The target is a Photosynthesis system II assembly factor Ycf48/Hcf136-like domain-containing protein from the Chryseobacterium group.

Target sequence: MSQIIKFKENYIRICSTNSSHLLQSTDRGKSWELLFDGTFMMNSIMKIACDDKIILLDSNKGYFISKSGMFWIKYVDLEQIEDLADEN

Starting minibinder: DSILRKLNPSDLGKSSNPKIRKYMKMYNKEMEKVKGKKSLSDKEINYLELLDAMMAVEYLDDAYAMDPDSKVIQSVRKLYKKAYRKIKAEQ

All structures and binding changes described here are computed predictions, not experimental observations.

## Design 1: N8F

The binder's loop residue Asn8 rests against the target's Phe40. Where does N8F stand relative to the starting design in predicted binding?

It falls behind. The variant has no reliably predicted bound arrangement, perhaps because the bulky ring fits poorly here.

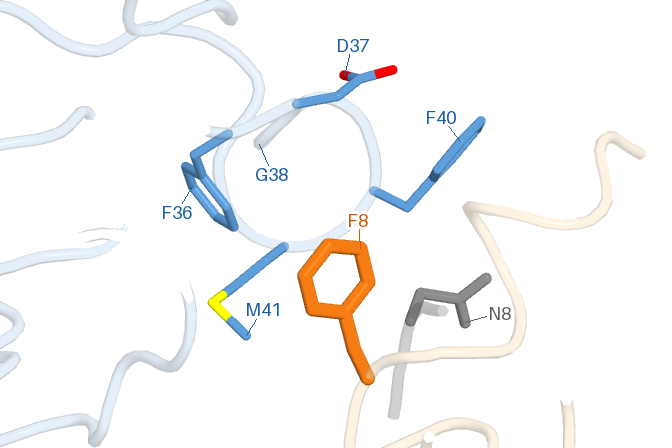
N8F near target Phe40 and Met41, with the old side chain gray, the new one orange and target residues blue. These views use one predicted model apiece and draw its polar contacts as dashes; the description keeps to bonds found in a majority of the models.

## Design 2: N8V

Could N8V, which replaces the same asparagine beside target Phe40, give the binder a tighter hold?

No, the modelled hold stays similar, and the starting design is retained. Val8 touches target Phe40 and Met41, while binder Ser2 and Arg5 lose contact with target Asp37. Position 8 seems to accept a small side chain more readily than a large ring.

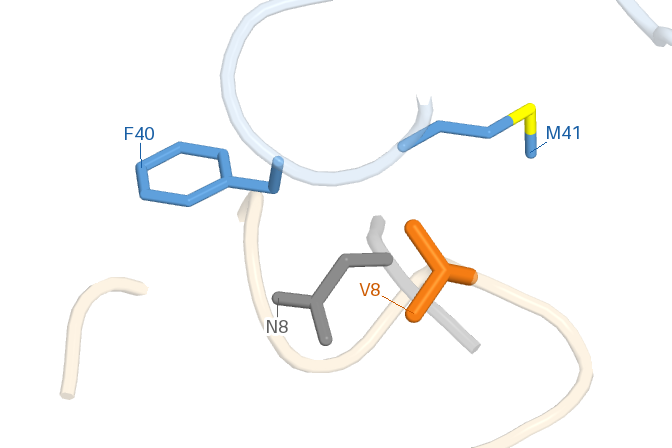
N8V beside target Phe40 and Met41.

## Design 3: L40D

In another binder loop, Leu40 lies against target Tyr75 and hydrogen-bonds through its backbone to target Gln80. Is L40D a favourable edit?

No, it is predicted to be strongly unfavourable, and no dependable pose emerges. Placing a charge where leucine covered an aromatic ring probably sacrifices hydrophobic contact and costs the aspartate some of its surrounding water.

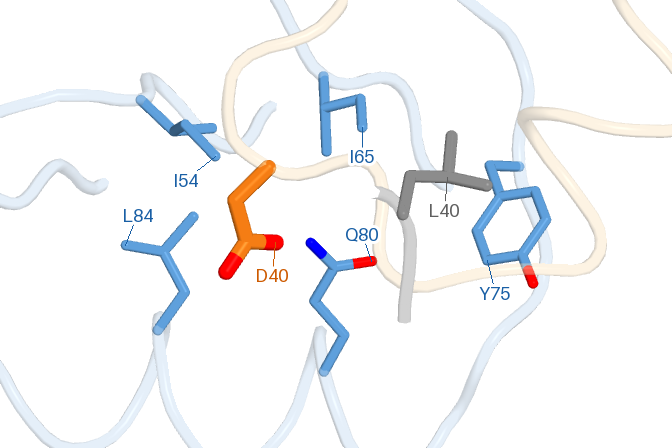
L40D overlaid on the earlier design's pose, with target Ile65, Tyr75 and Gln80.

## Design 4: D52Q

Asp52, in the binder's third helix, touches target Phe71. Does D52Q make this binder stickier?

Yes, it is predicted to be far stickier, and the edit is carried forward. Gln52 keeps the Phe71 contact and adds a hydrogen bond to the backbone of target Trp72. Glutamine is longer, uncharged and able to donate hydrogen bonds, which likely suits a backbone site beside an aromatic ring. Nearby, binder Glu49 gains hydrogen bonding to target Ser68, although binder Ser2 and Arg5 let go of target Asp37.

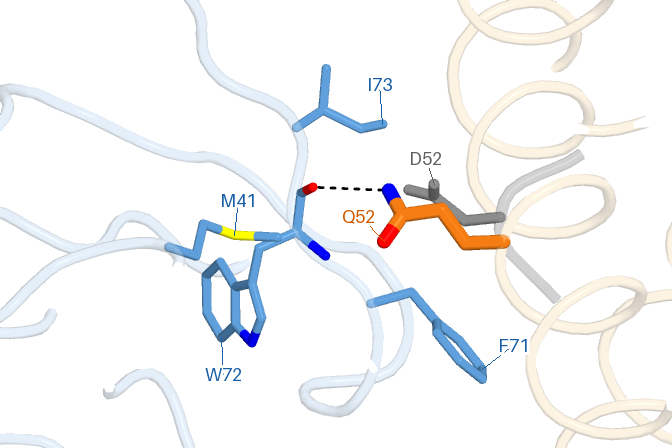
D52Q with target Met41, Phe71, Trp72 and Ile73.

## Design 5: S39D

The binder's loop residue Ser39 now touches target Gln80, and its backbone hydrogen-bonds to target Tyr75. Where does S39D stand against the best design so far?

The two are level in computed binding, so the edit is not kept. Asp39 preserves these contacts and adds a hydrogen bond to the Gln80 backbone. The cost of partly dehydrating a charge may offset that bond.

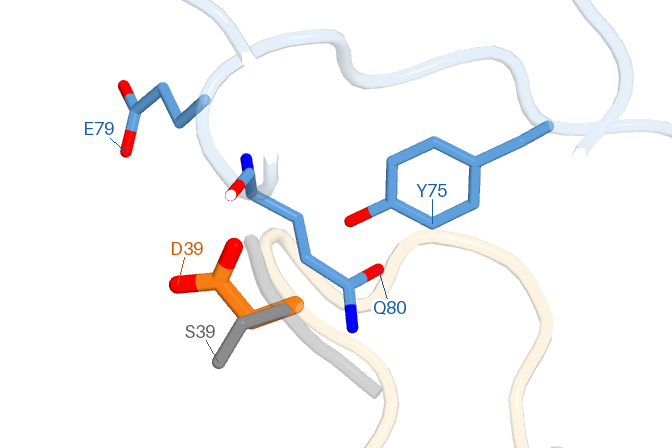
S39D near target Tyr75, Glu79 and Gln80.

## Design 6: S39M

Could S39M, replacing that serine beside target Tyr75 and Gln80, tighten the hold?

No, the expected hold is much the same, and serine stays. Met39 still meets Gln80 but lacks the backbone bond to Tyr75, suggesting that this bond is dispensable.

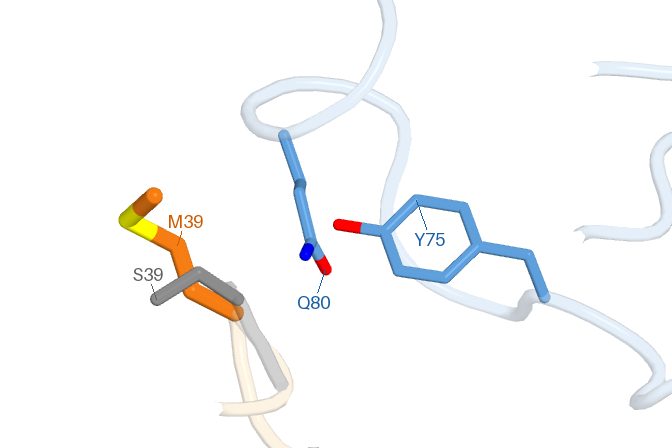
S39M beside target Tyr75 and Gln80.

## Design 7: D11V

Asp11, in the binder's first helix, has no lasting contact with the target. Would you call D11V favourable for binding?

Yes, the prediction is favourable, and D11V joins D52Q in the best design so far. Val11 settles against target Phe40, plausibly giving the ring a nonpolar partner that aspartate could not supply. Binder Ser2 also regains its hydrogen bond to target Asp37, and binder Arg5 forms a salt bridge with the same residue.

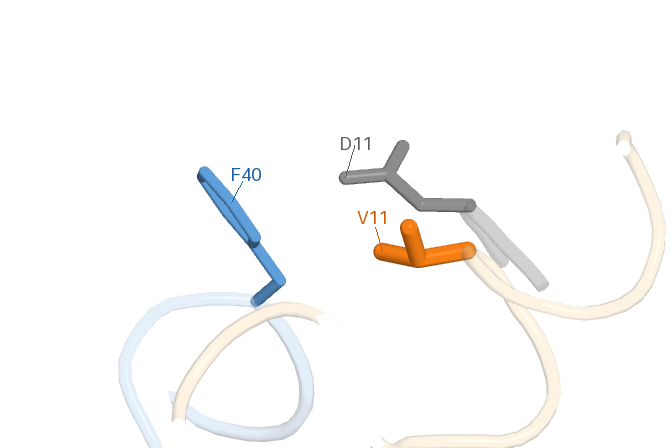
D11V with target Phe40.

## Design 8: E49Y

Glu49, in the binder's third helix, lies against target Ser66, Lys67 and Phe71, and hydrogen-bonds to target Ser68 and the Lys67 backbone. Does E49Y make the binder stickier?

No, it is modelled as far less sticky. Tyr49 hydrogen-bonds to the target backbone from Ile65 to Lys67 and reaches target Trp72 and Ile73, but loses the Ser68 bond. Broader contact apparently cannot replace that bond and a negative charge near Lys67.

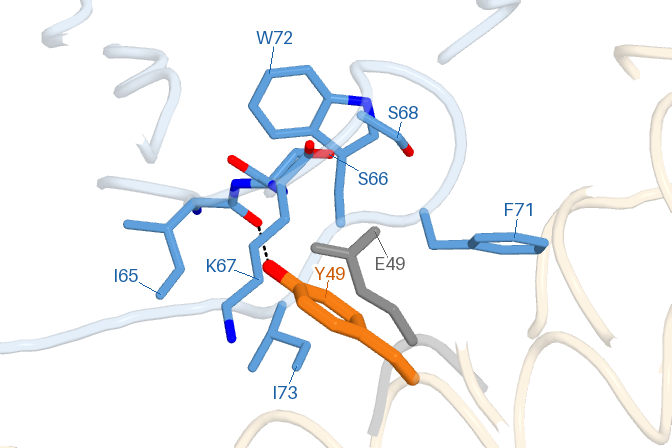
E49Y among target Ile65, Ser66, Lys67, Ser68 and Phe71.

## Design 9: E49V

E49V puts a short, nonpolar side chain in place of the glutamate that bonds to target Lys67 and Ser68. How does it compare with the best design so far?

It trails far behind in predicted binding, with no trustworthy placement on the target. The likely reason is that valine lacks glutamate's reach, charge and side-chain hydrogen bonding.

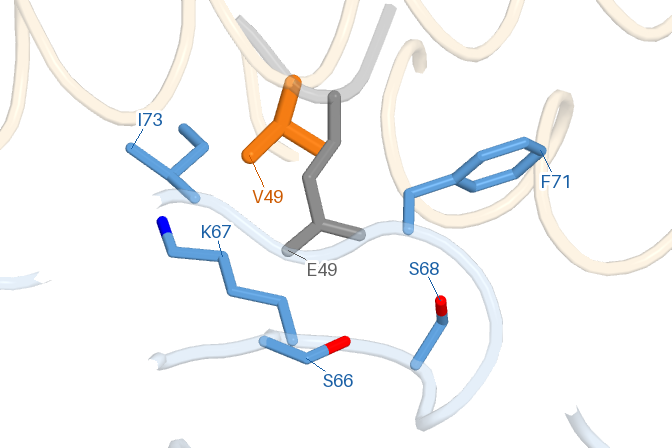
E49V with target Ser66, Lys67, Ser68 and Phe71.

## Design 10: K38N

The binder's loop residue Lys38 touches target Asp77, forms a salt bridge with target Glu79 and bonds through its backbone to target Tyr75. Could K38N give a tighter hold?

No, the computed hold stays similar, and lysine remains. Asn38 only grazes Tyr75 and Asp77, but the backbone of binder Ser39 gains a hydrogen bond to Asp77. That may compensate, or the salt bridge may contribute little.

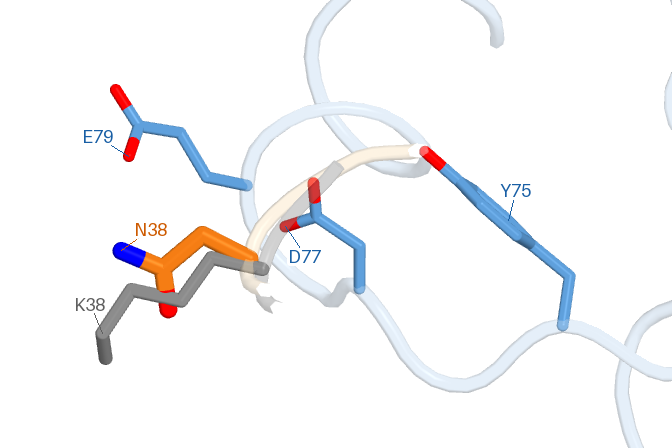
K38N near target Tyr75, Asp77 and Glu79.

## Design 11: R5K

Arg5, in the binder's opening loop, leans on target Thr39 and Phe40 and forms a salt bridge with target Asp37. Is R5K a favourable edit?

It is predicted to be neutral and is not adopted. Lys5 touches the same residues without the salt bridge. Its positive charge may still complement Asp37.

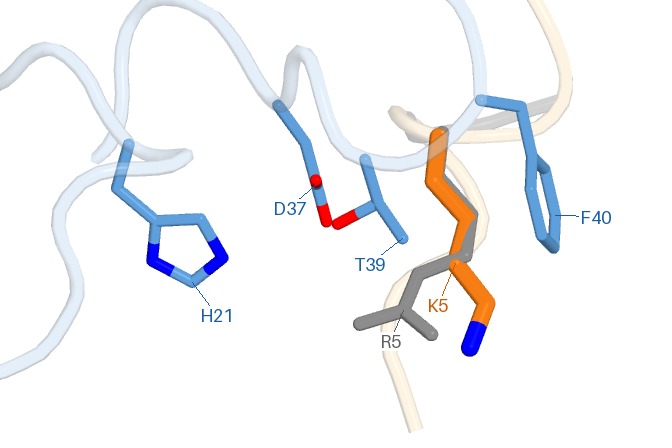
R5K beside target Asp37, Thr39 and Phe40.

## Design 12: L48I

Leu48, in the binder's third helix, sits against target Ile73. Does L48I make the binder stickier?

No, it is expected to be about equally sticky, so leucine stays. Ile48 also meets Ile73, and either hydrophobic shape seems adequate.

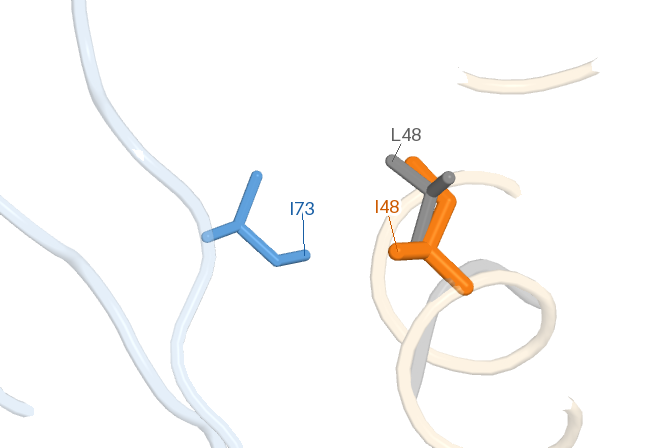
L48I next to target Ile73.

## Design 13: S39I

S39I puts a branched side chain where binder Ser39 meets target Tyr75 and Gln80. Where does it stand relative to the best design so far?

It comes out level in modelled binding and is set aside. Like methionine, Ile39 touches Gln80 without the Tyr75 bond. This position appears tolerant of polar, charged and hydrophobic residues.

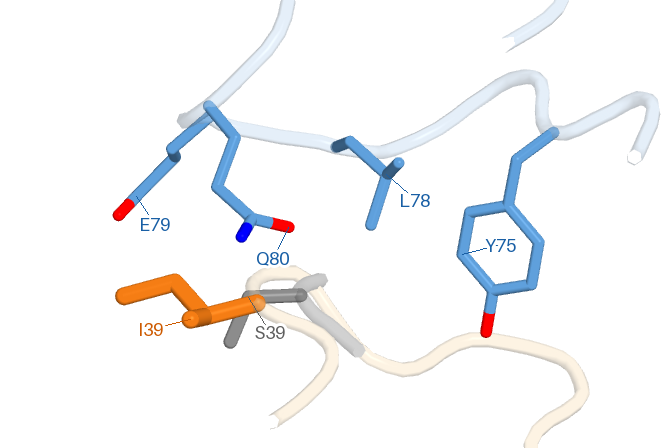
S39I with target Tyr75, Leu78, Glu79 and Gln80.

## Design 14: Y27Q

Tyr27, in the binder's second helix, lightly brushes target Trp72. Could Y27Q tighten the hold?

No, the predicted hold is looser. Gln27 makes no persistent target contact, but so small a loss does not readily explain the result. The tyrosine ring may help support the binder's own fold.

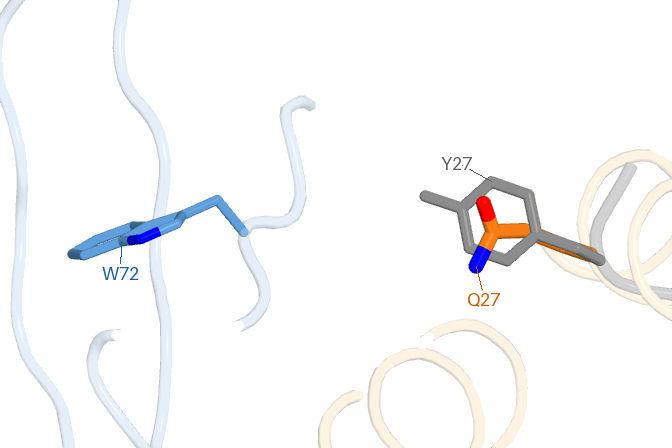
Y27Q near target Trp72.

## Design 15: E49N

E49N substitutes a shorter, neutral amide for the glutamate that contacts target Ser66, Lys67, Ser68 and Phe71. Is this favourable for binding?

No, it is computed to be highly unfavourable. Asn49 only skims target Lys67, Phe71 and Ile73, and binder Asp42 loses its salt bridge to Lys67. Together with the tyrosine and valine results, this suggests that the site depends on glutamate's combination of length and charge.

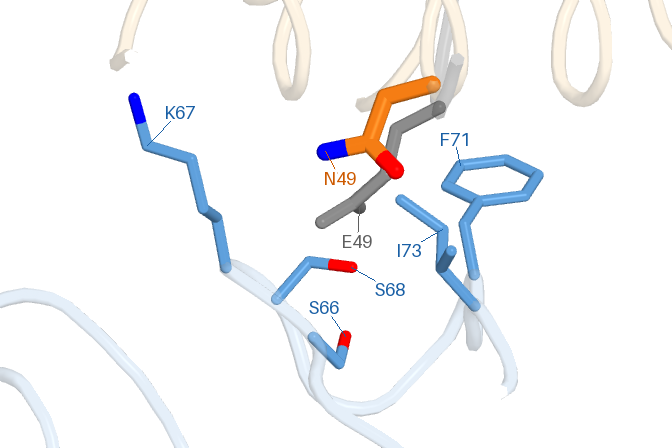
E49N among target Lys67, Ser68, Phe71 and Ile73.

## Design 16: R5F

Does R5F, replacing the binder arginine that touches target Asp37, Thr39 and Phe40, make the binder stickier?

No, it is predicted to be less sticky. Phe5 keeps the same neighbours but has no salt bridge. Since lysine also lacks that bridge and is tolerated, positive charge near Asp37 probably matters more than the exact pairing.

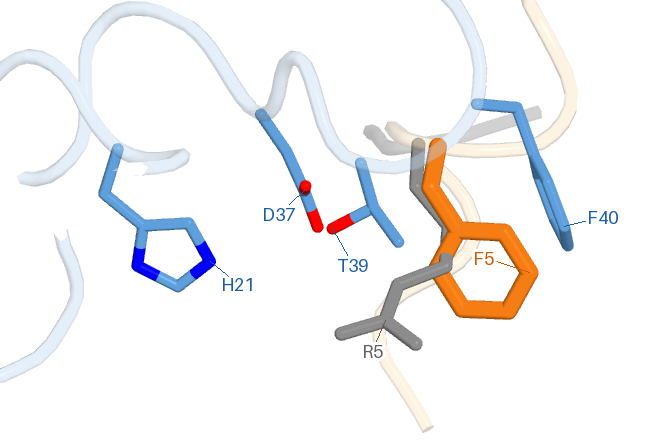
R5F beside target Asp37, Thr39 and Phe40.

## What this target wants

The best design overall carries D52Q and D11V, and is predicted to bind far better than the start.

Its sequence: DSILRKLNPSVLGKSSNPKIRKYMKMYNKEMEKVKGKKSLSDKEINYLELLQAMMAVEYLDDAYAMDPDSKVIQSVRKLYKKAYRKIKAEQ

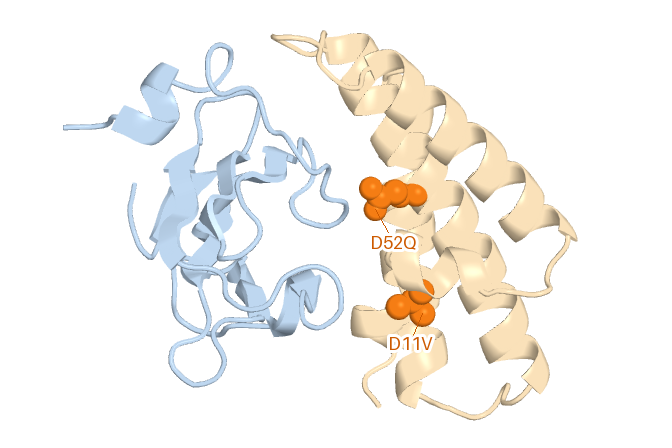
The whole complex, with the target pale blue, the binder pale orange and binder Val11 and Gln52 as orange spheres.

The predictions favour a binder whose third helix fits the target stretch from Ile65 to Ile73. They prefer glutamate at binder position 49, bonded to target Lys67 and Ser68, and glutamine at 52, lying on target Phe71 and reaching the Trp72 backbone. They also favour nonpolar partners for the target's aromatic rings, with binder Leu40 on Tyr75 and binder Val11 on Phe40. A positive residue at binder position 5, a small one at 8 and tyrosine at 27 are worth keeping, while positions 38, 39 and 48 tolerate the edits tried.

The largest predicted losses come from replacing binder Glu49 or putting aspartate at position 40. Phenylalanine at 5 or 8 and glutamine at 27 are also best avoided. Extra contacts alone do not ensure better predicted binding, so judge each side chain by how its size, charge and hydrogen bonding suit its surroundings.